Fitting a nanobody to a DUF7344 domain-containing protein

The surface this nanobody covers is mostly helical, with acidic side chains set among a few hydrophobic ones and some loop residues alongside. It belongs to a DUF7344 domain-containing protein from Halobacteria. Every structure and every change in binding described here comes from calculation, not experiment.

Target sequence: MRYEDEKKFQRNNYYRDPPVALMETLDEIFSLFSEERRRYVLYYLDQVGGKVSIDELVEQIHDWETSSSHDSAPPDEFEKITISLGHNHLPQIEDATHIEFQRENEQIWISSLSVETDVLLSVSKAIEQPSNSTDINLGTDP

Starting nanobody: EVQLVESGGGVVQPGGSLRLSCVASRITSSISIMAWYRQTPGNQRDWLATITSSGRQFYADSVKGRFTVSRDNAKNTVYLQMNSLRPEDTALYYCRDLLLQYWGQGTLVTVSS

Backbone model:
């Protein structure tokens, strides 16, 4: 019967458990960061720190994606960006509990971020270094 | 309720030119990122050109050099100038607001041989 007592012991550790909300927040943060385009959305909204029109966001994403790996934009790339923002990326950001995402008229912004999100976003941005130029920097890396 | 109305379609001989217009009405703000598509019977709509709010232009390879997209924000209007038309350009032409996902009803272009 010691295994039955072991299960009861596991349930009696309420005071030492990390908050469930904190663990779910980390999973949500990494889920939000799992796609390059969604990271670019978060980078830009954080960089501006105020209201952004969706068409401005689409154009910025197009510039960053074009600069990072591909020559010219493929056909219908703006349509693909717009569809993915509306059906995937913006809804996921809006549903995140660690981000206060706002929309008014045709403008969007982040009104607050959790400290964990802010730190991880800053590190992720520093690693990716999105560029507004079409120049591909082929400098030597270690 | 935003409404997009295309006009300027018609019948033209190969090598001819047409200028299509797309007027947005009942819009609460200016037109945003706008695009032109065309459709032949039994096929999906094909993307042709996009013009951003800042006026940057992008074209499908099939029309690059022959078609020019432009905008007049004061009139909430987008244009497609079509030059050197070919019989394969015969189609129903649509404009679209990519952010609001509205389509117009289309304007027919026929390039008769």
């Amino acid at each position: 019967m010691r295994y039955e007592d072991e299960k009861k012991f596991q349930r009696n550790n309420y005071y030492r458990d990390p908050p469930v909300a904190l663990m779910e927040t980390l999973d949500e943060i990494f889920s939000l960061f799992s796609e390059e385009r969604r990271r670019y959305v978060l980078y830009y909204l954080d960089q501006v720190g105020g209201k952004v029109s969706i068409d401005e966001l689409v154009e910025q994403i197009h510039d960053w994606e074009t600069s990072s790996s591909h020559d010219s934009a493929p056909p219908d790339e703006f349509e693909k960006i717009t569809i993915s923002l509306g059906h995937n990326h913006l809804p996921q950001i809006e549903d995140a509990t660690h981000i206060e995402f706002q929309r008014e008229n045709e403008q969007i912004w982040i009104s607050s971020l959790s400290v964990e999100t802010d730190v991880l976003l800053s590190v992720s941005k520093a690693i990716e270094q999105p560029s507004n130029s079409t120049d591909i920097n082929l400098g030597t890396d270690p | 309720e935003v409404q997009l109305v295309e006009s300027g379609g018609g019948v033209v001989q190969p090598g001819g030119s047409l200028r299509l217009s797309c007027v947005a009405s009942r819009i609460t703000s200016s037109i945003s990122i706008m695009a032109w598509y065309r459709q032949t019977p039994g096929n999906q709509r094909d993307w042709l050109a996009t013009i951003t709010s800042s006026g940057r232009q992008f074209y499908a390879d099939s029309v690059k050099g022959r078609f020019t997209v432009s905008r007049d924000n004061a009139k909430n209007t987008v244009y497609l100038q079509m030059n050197s038309l070919r019989p394969e350009d015969t189609a129903l032409y649509y404009c679209r607001d990519l952010l609001l996902q509205y389509w117009g009803q289309g304007t027919l272009v026929t390039v008769s041989s």

At the outset, the binder's CDR1 meets target Asp55, Val58 and Glu106, its CDR2 meets target Asp55, Glu59, His62, Asp63 and Phe78, and its CDR3 meets target Ile54, Asp55, Phe78 and Glu79. All substitutions are in the binder, and each variant is made from the best design so far, called the parent.

What happens with F58Y, L98V and L99V together? Binder Phe58 rests against target His62 and Phe78, Leu98 against target Phe78, and Leu99 against target Ile54 and Asp55.

Result: predicted affinity rises, and this variant becomes the parent. Tyr58 keeps target Phe78 and trades His62 for Ala73, Val98 meets target Glu79, and Val99 keeps target Asp55. Shorter CDR3 side chains may seat more easily, but no one substitution can take the credit.

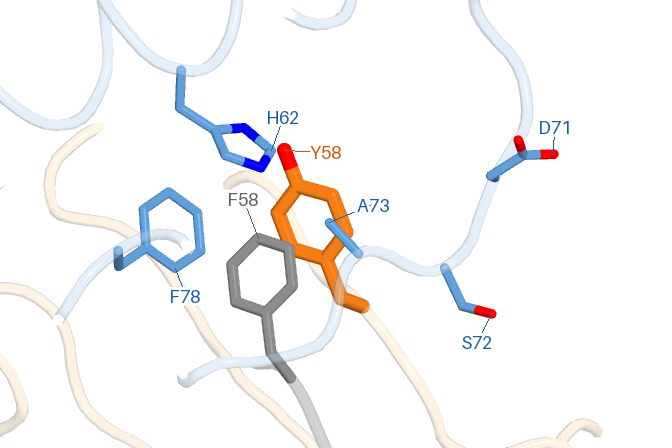
F58Y is shown with the old side chain in gray, the new one in orange, and target residues including His62, Ala73 and Phe78 in blue. Dashes in these pictures mark polar contacts in a single prediction; the discussion ignores those that don't recur across predictions.

How do S32T and V98W fare? Binder Ser32 lies against target Asp55, and Val98 against target Glu79.

Result: predicted affinity falls steeply, and the binder can no longer be placed reliably. The indole may be too large for the space beside target Glu79, though Thr32 could also contribute.

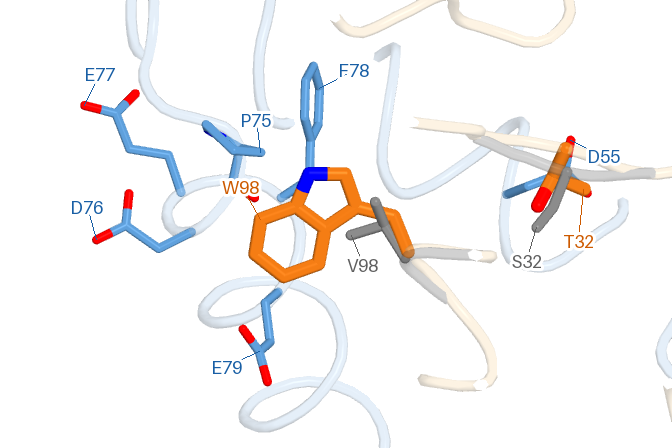
V98W and S32T are laid onto the parent's pose near target Asp55, Pro75, Phe78 and Glu79.

What if I33Y adds an aromatic ring while Y58F removes a hydroxyl? Binder Ile33 touches target Val58 and Phe78, and binder Tyr58 touches target Ala73 and Phe78.

Result: the variant is far inferior by the score, with no dependable binding arrangement. The starting design accommodates Phe58, so suspicion falls mainly on Tyr33.

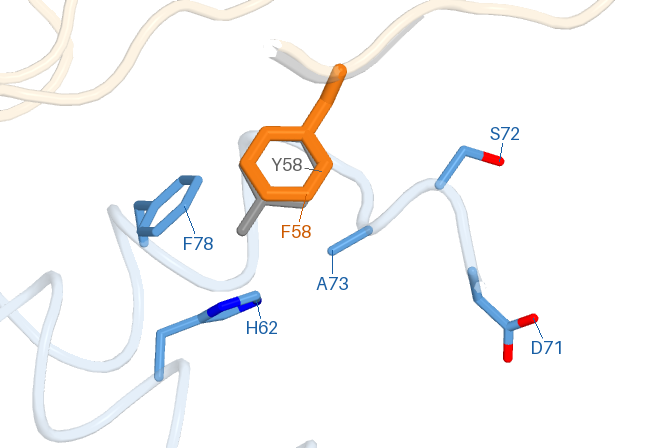
Y58F is laid onto the parent's pose beside target His62, Ala73 and Phe78.

What do I33M, S53H and Y58R do? Binder Ile33 and Tyr58 both contact target Phe78, while binder Ser53 hydrogen-bonds to target Asp55.

Result: predicted affinity is much lower, and the complex is too uncertain to read. Exchanging a branched side chain and a ring for flexible chains may loosen the packing around target Phe78, but the histidine's part cannot be separated.

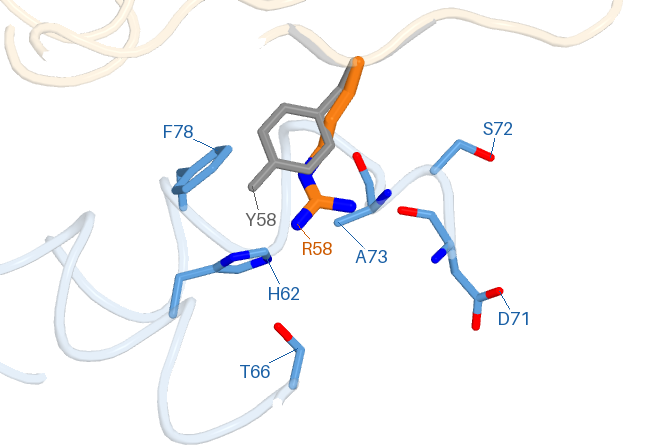
Y58R is overlaid on the parent's pose with target His62, Asp71, Ala73 and Phe78.

How about T28E, S29T and V98F? Binder Thr28 only grazes target Glu106, Ser29 hydrogen-bonds to it, and Val98 sits against target Glu79.

Result: predicted affinity falls sharply, leaving no trustworthy placement. Glu28 might repel target Glu106, and Phe98 might crowd its site, as suspected for tryptophan.

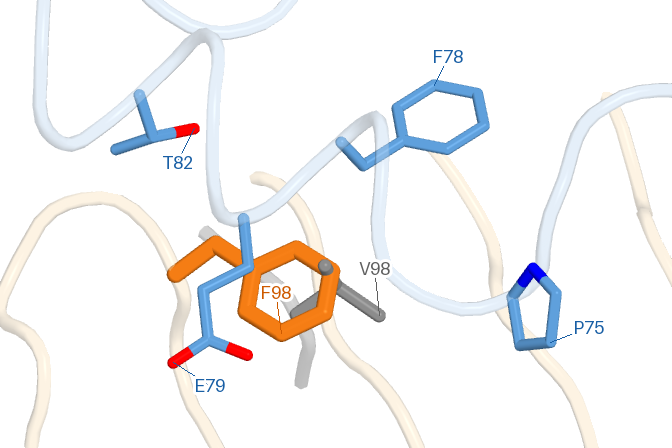
V98F appears with target Pro75, Phe78, Glu79 and Thr82.

What does I33Y do alone? The CDR1 isoleucine it replaces lies against the hydrophobic pair of target Val58 and Phe78.

Result: predicted affinity is far lower, and no clear docking emerges. This substitution is enough by itself for a large loss, probably because a rigid ring with a polar tip cannot fit where the compact isoleucine does.

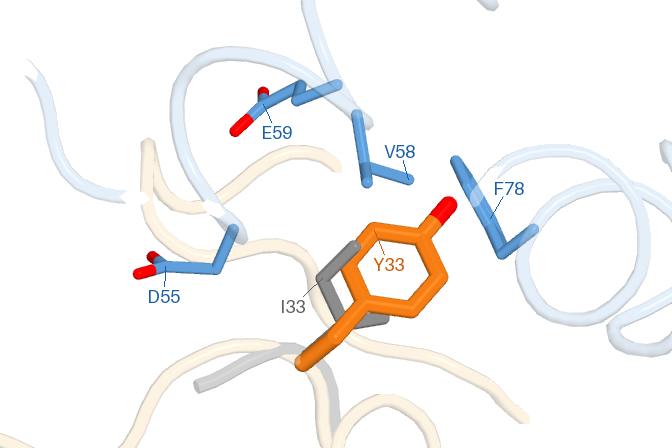
I33Y is laid onto the parent's pose among target Asp55, Val58, Glu59 and Phe78.

What follows from S54H in CDR2? Binder Ser54 holds target Glu59 through both backbone and side-chain hydrogen bonding.

Result: predicted affinity falls. His54 only brushes the glutamate, and the lost hydrogen bonding is the likely cost.

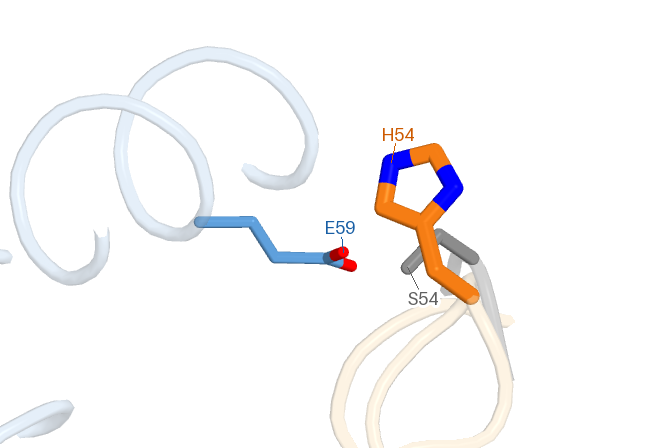
S54H is drawn beside target Glu59.

Where do I33Y, T52N and V99R lead together? Binder Ile33 contacts target Val58 and Phe78, Thr52 hydrogen-bonds to target Glu59 and leans on target Phe78, and Val99 touches target Asp55.

Result: this variant is much inferior by the score, and its position on the target is unresolved. Tyr33 could account for that alone, so we learn little about Asn52 or Arg99, except that they do not rescue it.

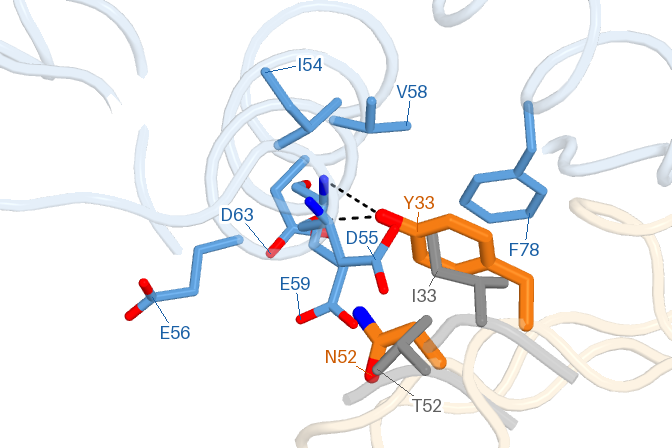
I33Y and T52N appear with target Asp55, Val58, Glu59 and Phe78.

What about S32A with T52Y? Binder Ser32 rests on target Asp55, while Thr52 touches both target Glu59 and Phe78.

Result: predicted affinity falls a long way, with no credible complex to inspect. Tyrosine carries its hydroxyl much farther out than threonine, so it may lose the hydrogen bond and crowd the site. The alanine's share is unknown.

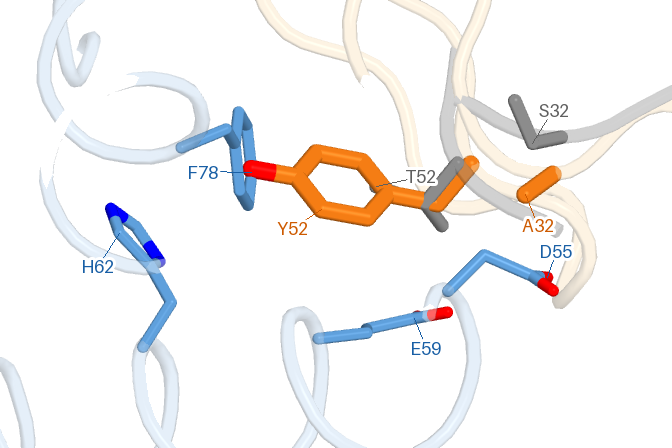
T52Y and S32A are overlaid on the parent's pose near target Asp55, Glu59, His62 and Phe78.

Suppose S29I, S54L and Y59F each remove a hydroxyl: what then? Binder Ser29 hydrogen-bonds to target Glu106 and Ser54 to target Glu59, while binder Tyr59 scarcely reaches target Ser72.

Result: predicted affinity is about unchanged, and the parent stays. Ile29 and Phe59 make no lasting contact, but Leu54 lies against target Glu59 and keeps the backbone hydrogen bond that histidine loses. Binder Ile33 gains a backbone hydrogen bond to target Asp55, while binder Ser53 loses its bond there and Tyr58 leaves target Phe78. Gains and losses appear to cancel.

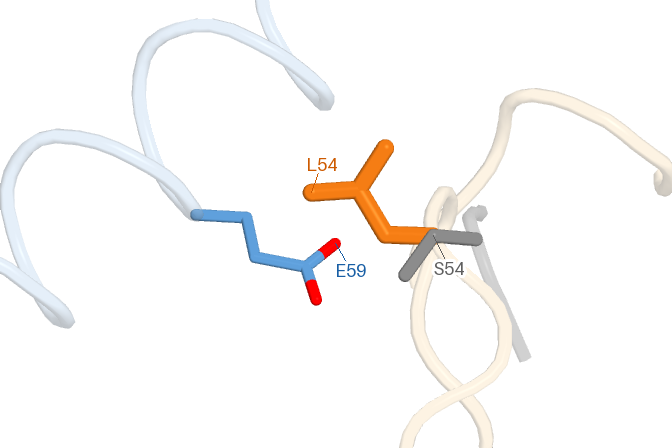
S54L is shown next to target Glu59.

How does the binder respond to S29Q, I33K and R56M? Its Ser29 bonds to target Glu106, its Ile33 meets target Val58 and Phe78, and its Arg56 forms a salt bridge with target Asp63.

Result: predicted affinity is far lower, and the binding geometry is uncertain. Placing a charge against hydrophobic residues and removing a salt bridge are both plausible causes.

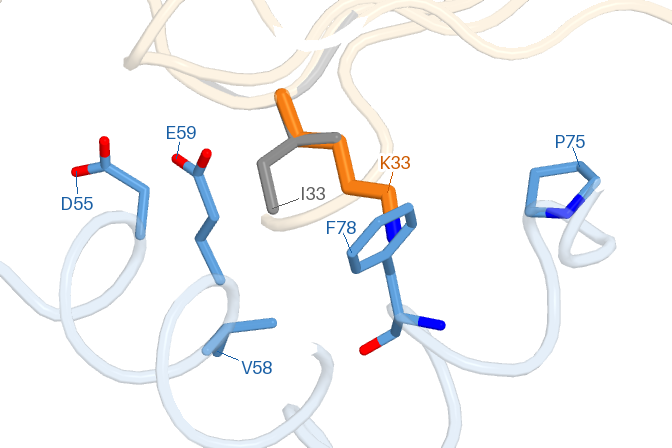
I33K is laid onto the parent's pose with target Asp55, Val58, Glu59 and Phe78.

What is the effect of T50W? Binder Thr50, in CDR2, sits against the ring of target Phe78.

Result: predicted affinity falls heavily, and the binder finds no convincing placement. Aromatic rings can stack well, but here there is probably room only for a small side chain.

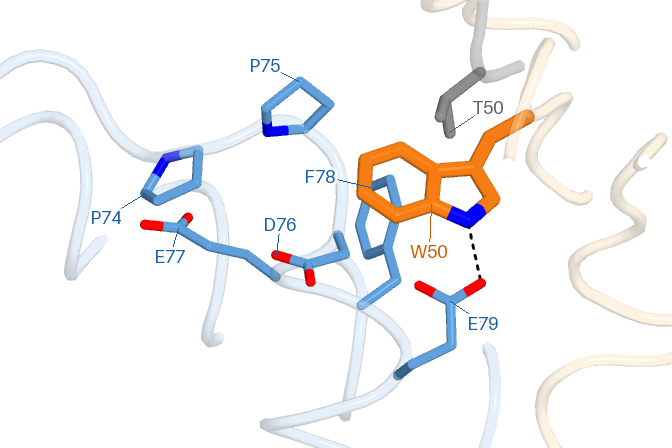
T50W is drawn with the target stretch from Pro74 to Glu79.

What comes of S32L and S54P? Binder Ser32 contacts target Asp55, and Ser54 hydrogen-bonds to target Glu59.

Result: by the score the variant is far inferior, and its contacts cannot be assigned. Proline has neither a backbone NH nor a hydroxyl to offer the glutamate, and it may reshape the loop, although the bulk of Leu32 could matter too.

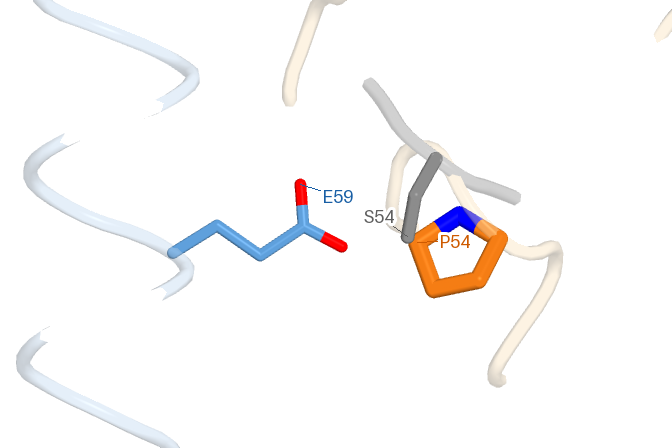
S54P appears beside target Glu59.

What would you expect from T52R and Q101N? Binder Thr52 bonds to target Glu59 and touches target Phe78, while Gln101 skims target Glu79 and Ile83.

Result: predicted affinity is lower, even though Arg52 forms salt bridges with target Glu59 and Asp63. Asn101 has no stable contact. Binder Ser53 switches its hydrogen bonding from target Asp55 to Glu59, binder Ser54 loses a bond to that glutamate, and Tyr58 leaves target Phe78. The new charge pairs may not repay this disturbance of their neighbors.

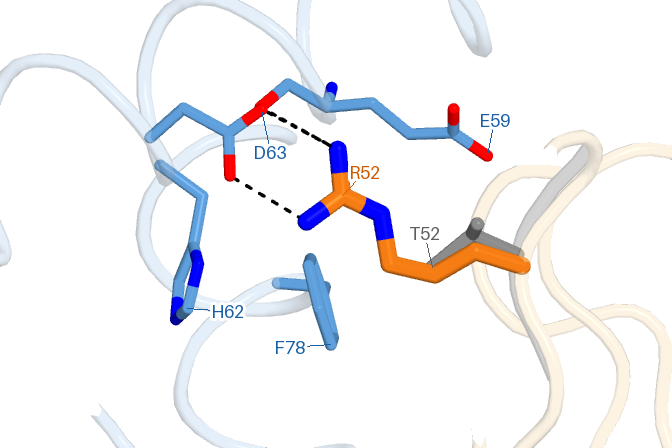
T52R is shown among target Glu59, His62, Asp63 and Phe78.

What if S32G accompanies V98L, a return to leucine? Binder Ser32 lies on target Asp55, and Val98 on target Glu79.

Result: predicted affinity holds roughly level, so the parent is kept. Leu98 reaches target Phe78, and Gly32 hardly meets target Asp55. That aspartate gains a backbone hydrogen bond with binder Ile33, but loses its bond to binder Ser53 and comes near the like charge of binder Asp97. Position 98 seems to accept either aliphatic side chain.

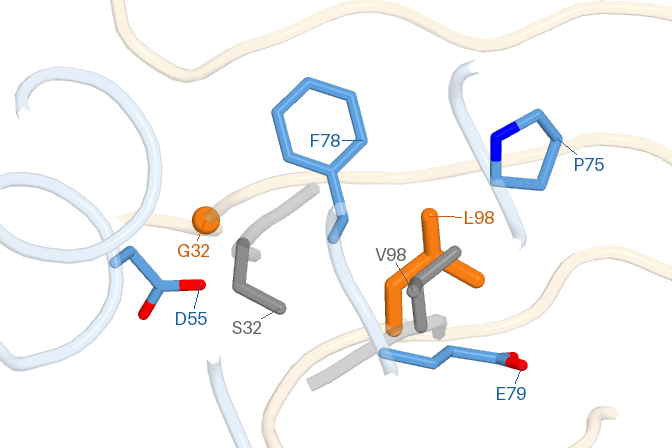
V98L and S32G appear with target Asp55, Pro75, Phe78 and Glu79.

How does S53R fare? Binder Ser53, in CDR2, offers a hydrogen bond to target Asp55.

Result: predicted affinity is higher, and the variant becomes the parent. Arg53 lies along target Asp55 and forms a salt bridge with it. The gain likely comes from turning a neutral hydrogen bond into a charge pair with the same partner.

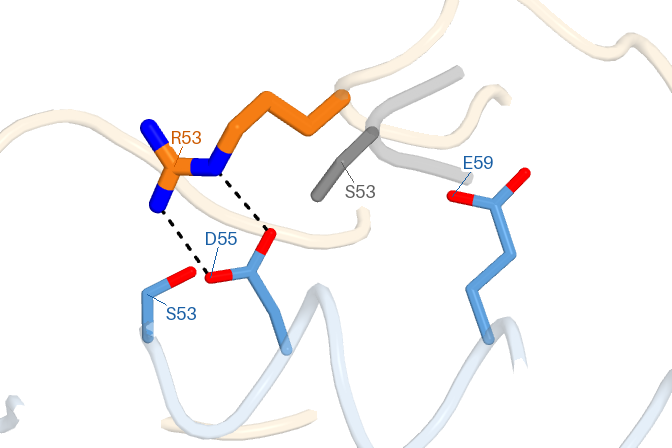
S53R in the binder is drawn with target Ser53, Asp55 and Glu59.

What do T28G and R56K bring? In this parent, binder Thr28 has no regular contact with the target, and Arg56 pairs with target Asp63.

Result: the variant is superior by the score, and both substitutions are carried forward. Lys56 keeps the salt bridge and Gly28 still has no steady partner, so the contacts do not explain the gain.

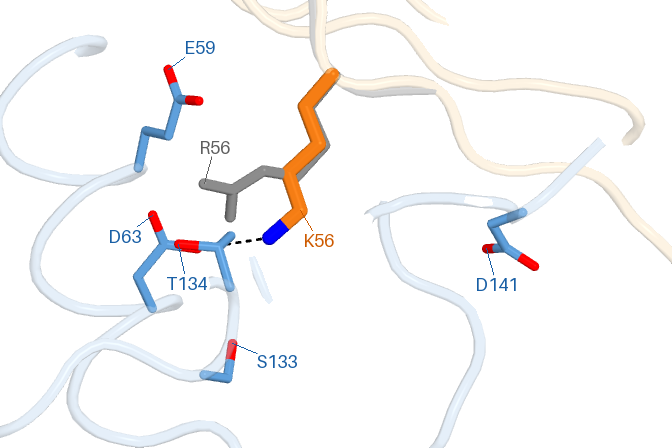
R56K is shown with target Glu59, Asp63, Thr134 and Asp141.

The best design overall thus carries T28G, S53R, R56K, F58Y, L98V and L99V. Its predicted affinity is far higher than that of the starting nanobody, and its interface is modelled with confidence.

Final nanobody: EVQLVESGGGVVQPGGSLRLSCVASRIGSSISIMAWYRQTPGNQRDWLATITRSGKQYYADSVKGRFTVSRDNAKNTVYLQMNSLRPEDTALYYCRDVVLQYWGQGTLVTVSS

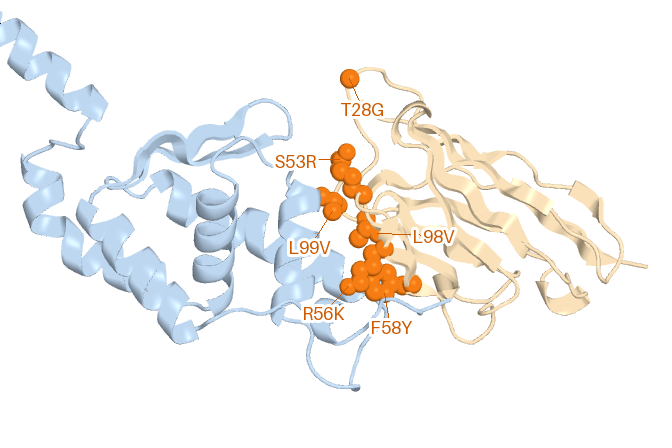
The whole final complex shows the target in pale blue, the binder in pale orange, and the side chains that differ from the start as orange spheres.

So what does this target want from a binder? The predictions favor a close fit around target Phe78, supplied by isoleucine at binder position 33, threonines at 50 and 52, tyrosine at 58 and a modest aliphatic side chain at 98. Nearby, binder Val99 covers target Ile54 and Asp55, and framework Tyr37 and Trp47 rest on target Pro75.

Around that core, they favor positive charges matched to particular acids: binder Arg53 with target Asp55, Lys56 or Arg56 with target Asp63, and Arg96 with target Glu79. They also favor keeping the hydrogen bonds from binder positions 52 and 54 to target Glu59.

The clearest things to avoid are tyrosine at binder position 33, tryptophan at 50 and, less severely, histidine at 54. Combined substitutions also cast doubt on aromatics at 52 and 98, proline at 54, lysine at 33 and arginine at 52. Acidic as this surface is, the predictions favor keeping the side chains around target Phe78 uncharged and close to their present size.